The target was an 8-oxo-dGTP diphosphatase from Blastopirellula, possibly a single domain of the full protein. Its binding site combined a helix, neighboring strands and several loops, and was rich in acidic side chains, with some nonpolar surface among them.

Target sequence: MTSHPYNRQTPSVRRKAAVAVIVRQRRLLVIRRSQNVPAPGKLCFPGGGIQPNESEQEAVVREIAEEIGVSCFPQQKIWHSQTSWGTDVAWWAAEIAEDAQIEINLDEVAEYFWLRPAELHAHVDLLPSNHEFLSAWKAQTFTIADFSDPFARHADD

The starting design was a helical minibinder of 92 residues: MDARAELRAAARAHGRLRRSLREFVRDVRRKGESTREARRRLSRIMREAFRAARREFREIDRDRDDYRERKRASFRTIARPQLLAFLALRRR

Structure prediction before any mutation:
Amino acid sequence: MTSHPYNRQTPSVRRKAAVAVIVRQRRLLVIRRSQNVPAPGKLCFPGGGIQPNESEQEAVVREIAEEIGVSCFPQQKIWHSQTSWGTDVAWWAAEIAEDAQIEINLDEVAEYFWLRPAELHAHVDLLPSNHEFLSAWKAQTFTIADFSDPFARHADD
Amino acid sequence: MDARAELRAAARAHGRLRRSLREFVRDVRRKGESTREARRRLSRIMREAFRAARREFREIDRDRDDYRERKRASFRTIARPQLLAFLALRRR
Repeated sequence: MTSHPYNRQTPSVRRKAAVAVIVRQRRLLVIRRSQNVPAPGKLCFPGGGIQPNESEQEAVVREIAEEIGVSCFPQQKIWHSQTSWGTDVAWWAAEIAEDAQIEINLDEVAEYFWLRPAELHAHVDLLPSNHEFLSAWKAQTFTIADFSDPFARHADD
Repeated sequence: MDARAELRAAARAHGRLRRSLREFVRDVRRKGESTREARRRLSRIMREAFRAARREFREIDRDRDDYRERKRASFRTIARPQLLAFLALRRR
């Protein structure tokens, strides 16, 4: 119900979303949104709206299953933000099994990428709220376990 | 299309998932697996359930007014048991 980015005049109940921050080899899992969803063609962290009587962790598990077909294991809430559209976004560090086989749901997801934080932050297609997350991370407003110096340059990258 | 048959198929699939997850939690408690192995096995159990849910939704008219709500509800019935099984794994 609450995933429509156009409607800035929401009911008295504020929309809530949860997104997964999944890390492998200093790269972040991100998706390109399909043409069948709001903000089509944009890049974003996978996730979506939290349903009534659904926890943030449940929403992360459900959305990752729905969008990329894998089990997701939420580890830690790392940040909270509010979009310009009035949606509260919970940011969860999460893991997928080492041998997980991503199977994107083409109805919702056009493709996926593993990108370094700096590459992602430079991407013209990234949603503004996701730029805000990366800016806060770069400013050390929060940290992510086992990911030191996330915006450092690497000569061999 | 027979709506009762669809509802009974969904109930059967949910029942099979619940049984598989109960067995999973029991096996984890018996300590026959490492955390890494248990996580991989849970992922395989859930992948089959997610694939089944996707097949179900390929058959539903996408133009239904409640299509998105029905899809989200279906995946929610799968996600909550997986989260509970994962939390049981973390506590051992």

The binder's second and third helices lay against the site. Their basic side chains paired with target carboxylates such as Glu58, Glu95 and Glu103, while nonpolar ones covered the target's Val61, Ala65 and Phe73. All structures and binding outcomes described here were computed, not measured. Each trial made one or more swaps in the template, meaning the best binder so far, and was compared with it.

Trial 1 made the swap F86W in the binder's third helix, where Phe86 rested against the target's Phe73 and Pro74. Predicted affinity was higher, and this became the template. Trp86 kept the contact with Phe73 but not Pro74, and nearby the binder's Gln82 gained a hydrogen bond to the target's Ser71, although some polar contacts elsewhere were lost. The broader indole ring may have suited this aromatic patch better.

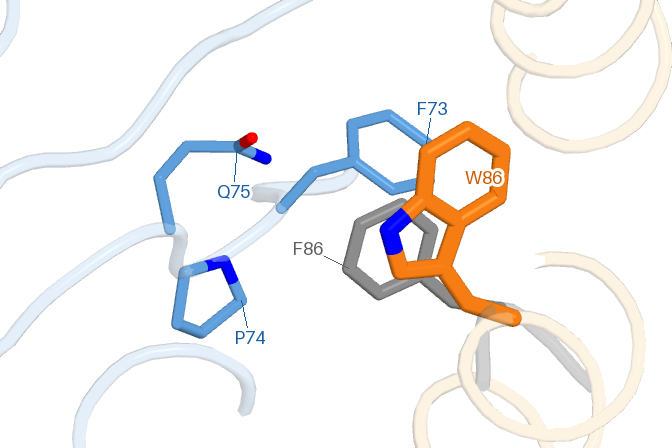
F86W is shown with the old side chain in gray, the new one in orange, and the target's Phe73, Pro74 and Gln75 in blue. In every panel, a dashed line is a polar contact in that particular model; the discussion ignores those that don't recur across predictions.

Trial 2 combined F50M and A79P. Phe50, in the second helix, lay on the target's Ala65, Val70 and Ser71, and Ala79, in the third, on its Val61 and Arg62. The predicted effect was strongly negative, and no reliable bound arrangement emerged. Proline disrupts helical hydrogen bonding and methionine lacks a flat ring, so either could have been responsible.

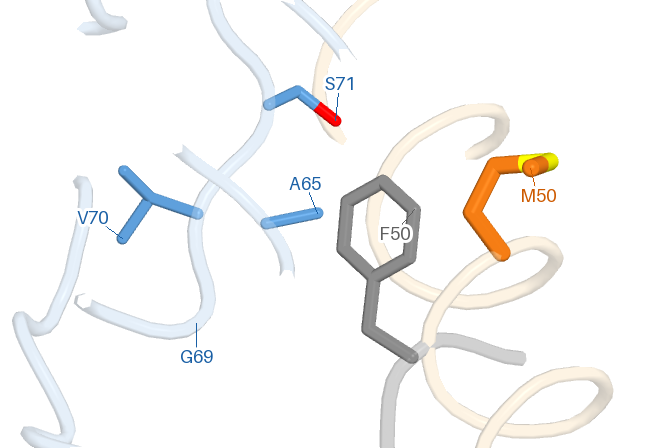
F50M is laid onto the earlier design's pose, beside the target's Ala65, Gly69, Val70 and Ser71.

Trial 3 paired R47H with R80E. Arg47, in the second helix, had no stable partner, while Arg80, in the third, formed a salt bridge with the target's Glu58. Predicted binding was essentially unchanged, and the template stayed. His47 grazed the target's Glu103, and Glu80 placed a like charge near Glu58. Small gains elsewhere, including a salt bridge from the binder's Lys71 to the target's Glu108, may have offset the expected repulsion.

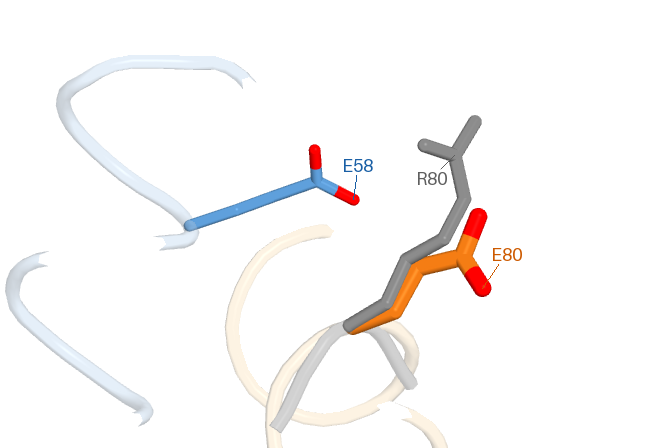
R80E is shown near the target's Glu58.

Trial 4 introduced R39E and W86R. Both original residues touched the target's Phe73, and Arg39, in the second helix, also formed a salt bridge with its Glu95. The variant was far inferior by the score and could not be placed with confidence. Losing the aromatic ring and bringing a carboxylate toward Glu95 were both plausible causes, which this trial could not separate.

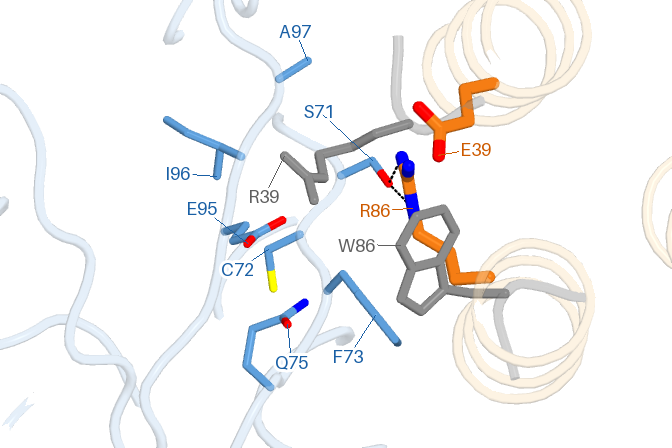
W86R and R39E are shown with target residues including Phe73, Gln75 and Glu95.

Trial 5 tested F75K in the third helix, where Phe75 lay across Arg62, Ala65 and Glu66 of the target's helix. Predicted affinity was much lower, with no dependable binding geometry. Lysine might seem a good match for an acidic site, but this spot probably needed a broad nonpolar face to cover Ala65 and the aliphatic stems of its neighbors.

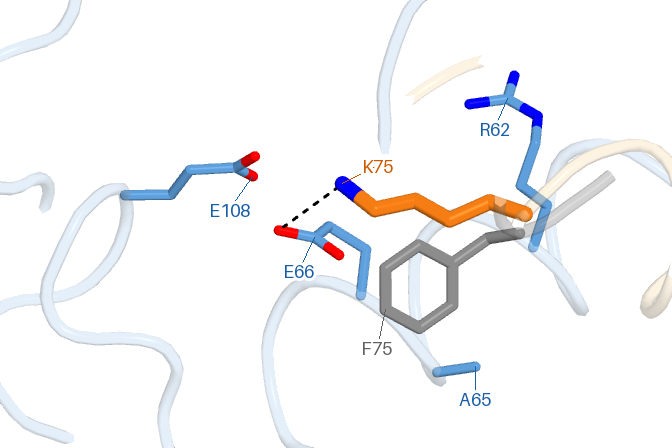
F75K is shown with the target's Arg62, Ala65, Glu66 and Glu108.

Trial 6 made M46I and R54M in the second helix. Met46 only brushed the target's Ser71, whereas Arg54 hydrogen-bonded to the backbone of its Glu103 and leaned on Asn105. Predicted binding was reduced. Ile46 remained marginal, Met54 scarcely reached Asn105, and the binder's Phe50 lost contact with the target's Val70 and Ser71. Methionine cannot replace arginine's hydrogen bond, a likely cost, though isoleucine may have contributed too.

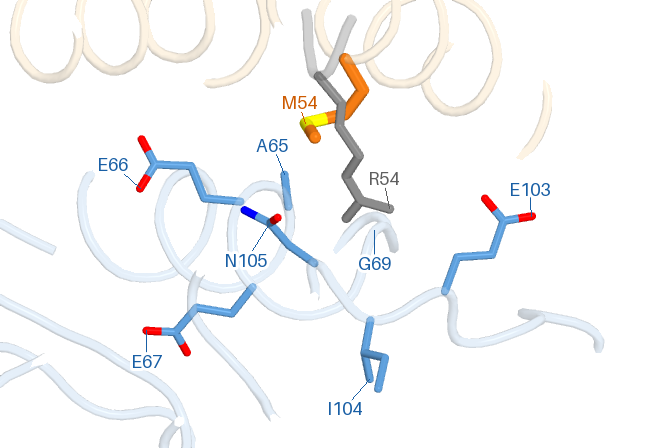
R54M is shown with target residues including Glu66, Glu103 and Asn105.

Trial 7 joined F50Y with R76A. Phe50 sat on the target's Ala65, Val70 and Ser71. Arg76, in the third helix, hydrogen-bonded to the backbone of the target's Pro52 and Asn53 and touched its Glu54 and Arg62. The predicted effect was positive, and both swaps entered the template. Tyr50 stayed on Ala65 and Ser71, Ala76 made only a glancing contact with Arg62, and the binder's Lys71 gained a salt bridge to the target's Glu108. Tyrosine may have suited a partly polar patch, or removing an arginine beside Arg62 may have eased repulsion, but neither swap was tested alone.

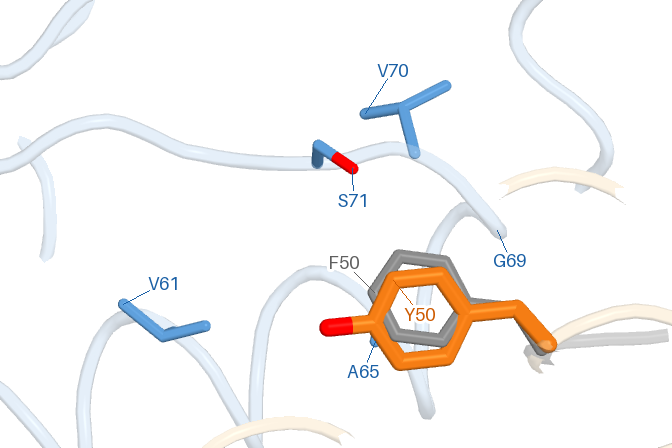
F50Y is shown with the target's Val61, Ala65, Gly69, Val70 and Ser71.

Trial 8 tried R47T. In the new template, Arg47 donated a hydrogen bond to the target's Gln101. The swap was expected to hurt binding and was dropped. Thr47 made no lasting contact, probably being too short. Histidine had been tolerated here in trial 3, but alongside another swap and in a template where Arg47 lacked that bond.

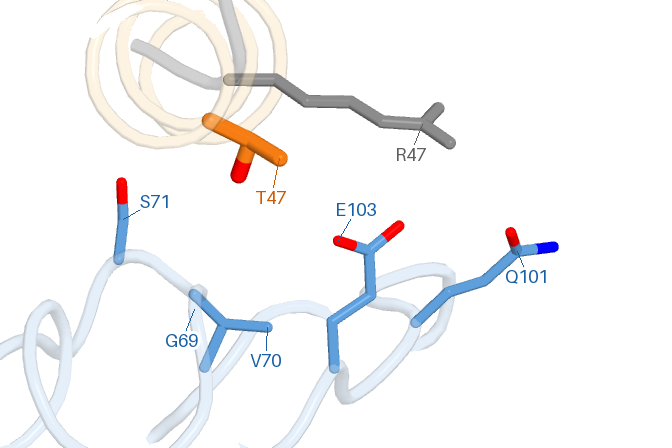
R47T is shown with target residues including Ser71, Gln101 and Glu103.

Trial 9 made R80D and R90E in the third helix. Arg80 paired with the target's Glu58, and Arg90 lightly touched its Pro74 and Gln75. Predicted binding was sharply reduced, leaving no trustworthy model of the complex. Two charge reversals facing an acidic surface may have been too much. Since glutamate at position 80 had been tolerated, losing that salt bridge was unlikely to be the whole explanation.

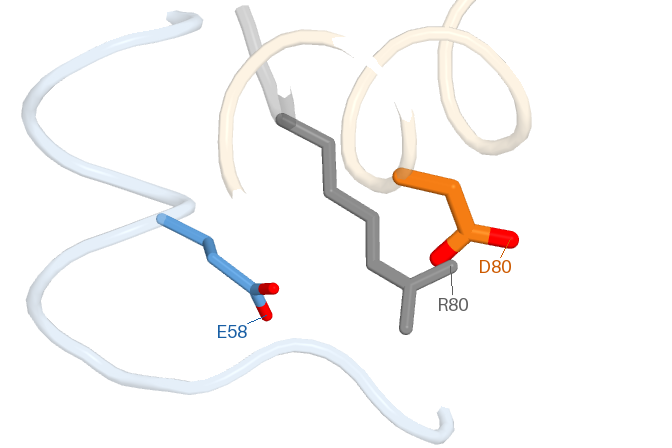
R80D is shown near the target's Glu58.

Trial 10 combined L42V and M46Q in the second helix, where Leu42 pressed against the target's Phe73 and Met46 skimmed its Ser71. By the score, this design was greatly inferior, and its position on the target was uncertain. Valine is shorter and less favorable in helices, and glutamine is more polar than methionine, so either might have weakened the nonpolar packing around Phe73.

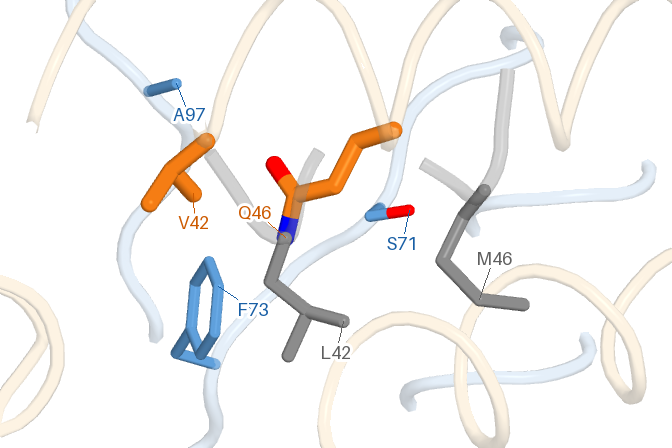
M46Q and L42V are shown with the target's Ser71, Phe73 and Ala97.

Trial 11 tested R39T. Arg39 lay against the target's Phe73, Glu95 and Ala97, forming a salt bridge with Glu95. Predicted affinity was about the same, so the template was retained. Thr39 still touched Phe73 and Ala97, and the binder's Gln82 also reached Phe73. The salt bridge appeared dispensable while that packing survived.

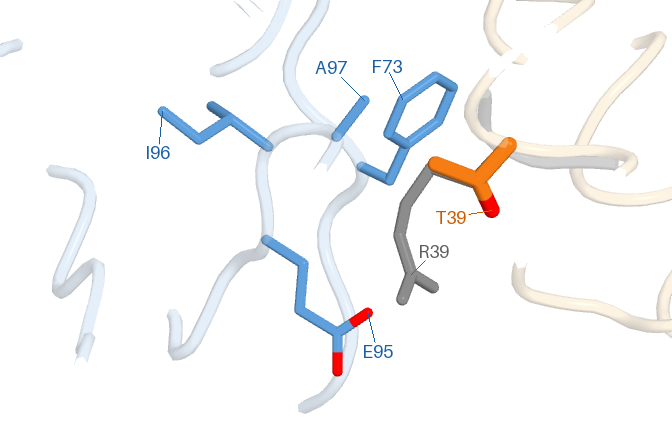
R39T is shown with the target's Phe73, Glu95, Ile96 and Ala97.

Trial 12 made R51Q in the second helix, where Arg51 formed a salt bridge with the target's Glu103. The predicted effect was neutral, and the swap was not kept. Gln51 made only faint contact with Glu103. Ion pairs exposed to water often contribute little, which may have applied here.

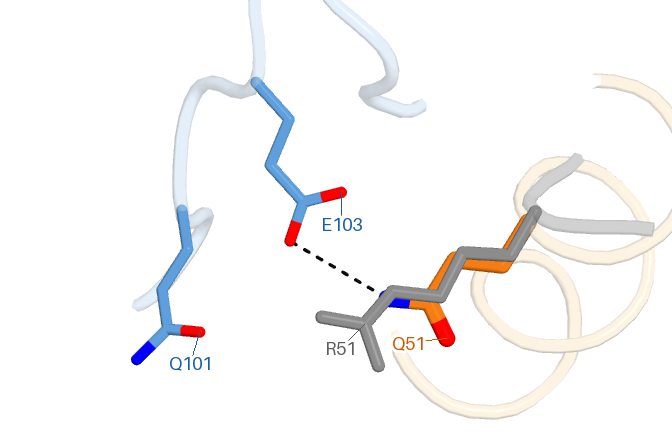
R51Q is shown with the target's Gln101 and Glu103.

Trial 13 introduced R26A in the first helix, where Arg26 had no consistent contact with the target. Predicted binding stayed level, and the template stood. Ala26 was likewise outside the interface.

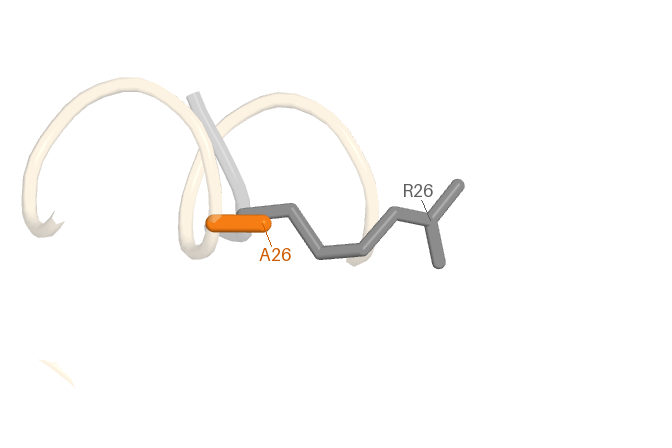
R26A is shown with no target residue close enough to draw.

Trial 14 tried A11R, also in the first helix, at a residue without a target partner. The design was comparable by the score and was not adopted. Arg11 found no partner either, suggesting that extra positive charge this far from the site offered little.

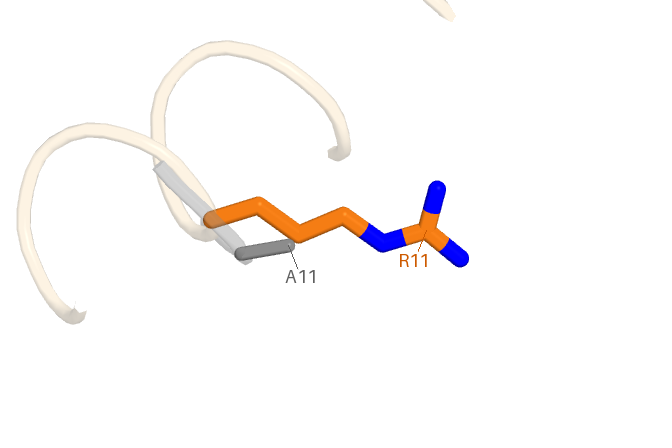
A11R is shown without target residues, as none lay nearby.

Trial 15 made D2T in the loop at the binder's N-terminus, where Asp2 did not engage the target. The swap was expected neither to help nor to hurt, and was set aside. Thr2 also remained clear of the site.

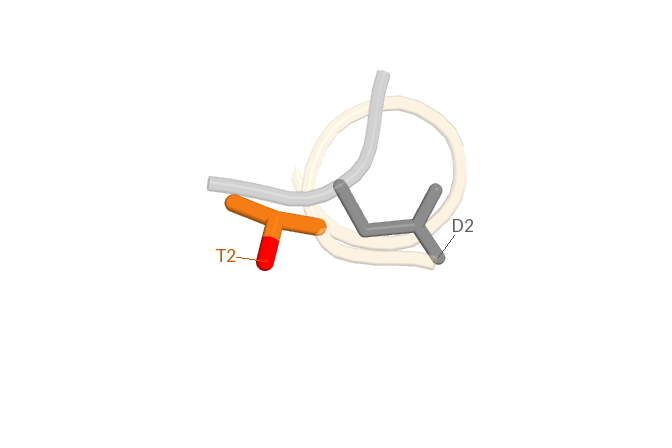
D2T is shown with no target residue within drawing range.

Trial 16 tested R44E in the second helix, where Arg44 formed a salt bridge with the target's Asp99. Predicted affinity hardly moved, and the template was kept. Glu44 had no steady partner, and the binder's Arg40 also lost its salt bridge to the target's Glu98. These pairs along the acidic loop apparently added little.

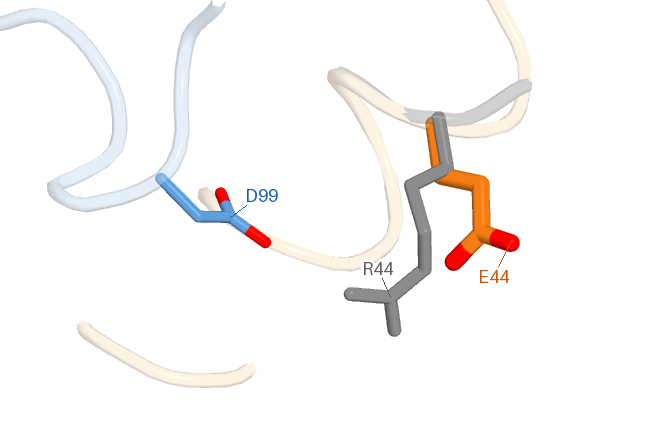
R44E is shown near the target's Asp99.

Trial 17 brought together R39T and R51Q, replacing the arginines paired with the target's Glu95 and Glu103. Predicted binding was practically unchanged, and the template remained. Thr39 held on to the target's Phe73 and Ala97, while Gln51 just brushed Glu103. Even jointly, these salt bridges seemed expendable, perhaps helped by new contacts from the binder's Ser43 and Gln82 to Phe73.

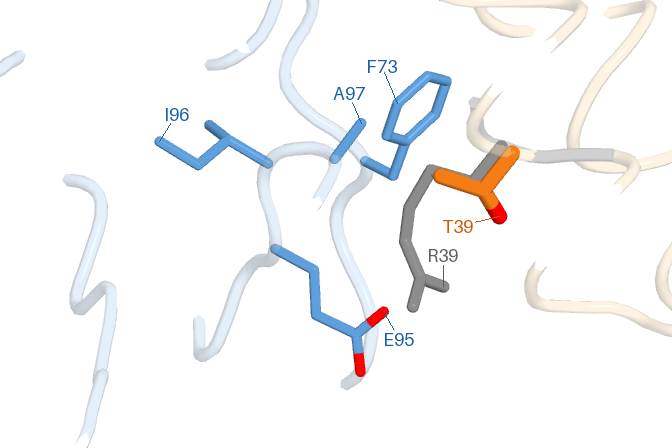
R39T is shown beside the target's Phe73, Glu95, Ile96 and Ala97.

The best design overall came from trial 7 and carried F86W, F50Y and R76A. It was far superior to the start by the score, and its interface was predicted with confidence.

Final sequence: MDARAELRAAARAHGRLRRSLREFVRDVRRKGESTREARRRLSRIMREAYRAARREFREIDRDRDDYRERKRASFATIARPQLLAWLALRRR

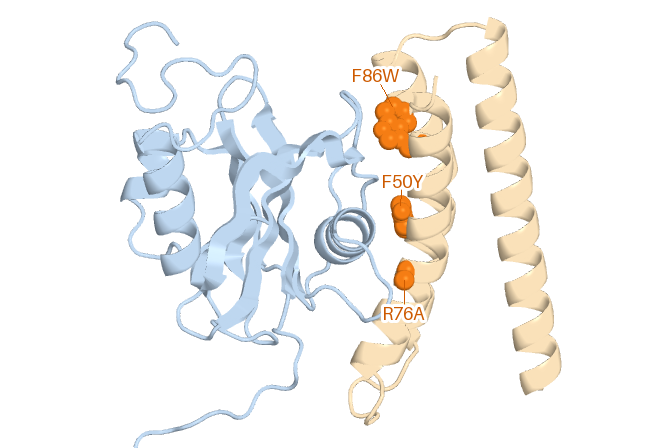
The final complex is shown with the target in pale blue, the binder in pale orange, and side chains differing from the start as orange spheres.

For this target, the predictions favored aromatic packing surrounded by polar contacts. The clearest preferences in the binder were tryptophan at position 86, against the target's Phe73, and phenylalanine at 75, over its Ala65 and Glu66. Tyrosine at 50, on the target's Ala65 and Ser71, was favored together with alanine at 76. Arginine was preferred to threonine at 47, where it reached the target's Gln101. Keeping the binder's Leu42, Met46, Arg54 and Ala79 also looked prudent, although these were only changed in pairs.

The predictions argued against lysine at 75 and, less directly, against proline within the third helix, weaker nonpolar cover around the target's Phe73, and reversing the charges at 80 and 90 together. The salt bridges from binder positions 39, 44 and 51 could be given up at little predicted cost, and the swaps away from the site made no evident difference. Acidic as this surface was, the models suggested securing the nonpolar packing before optimizing charge pairs.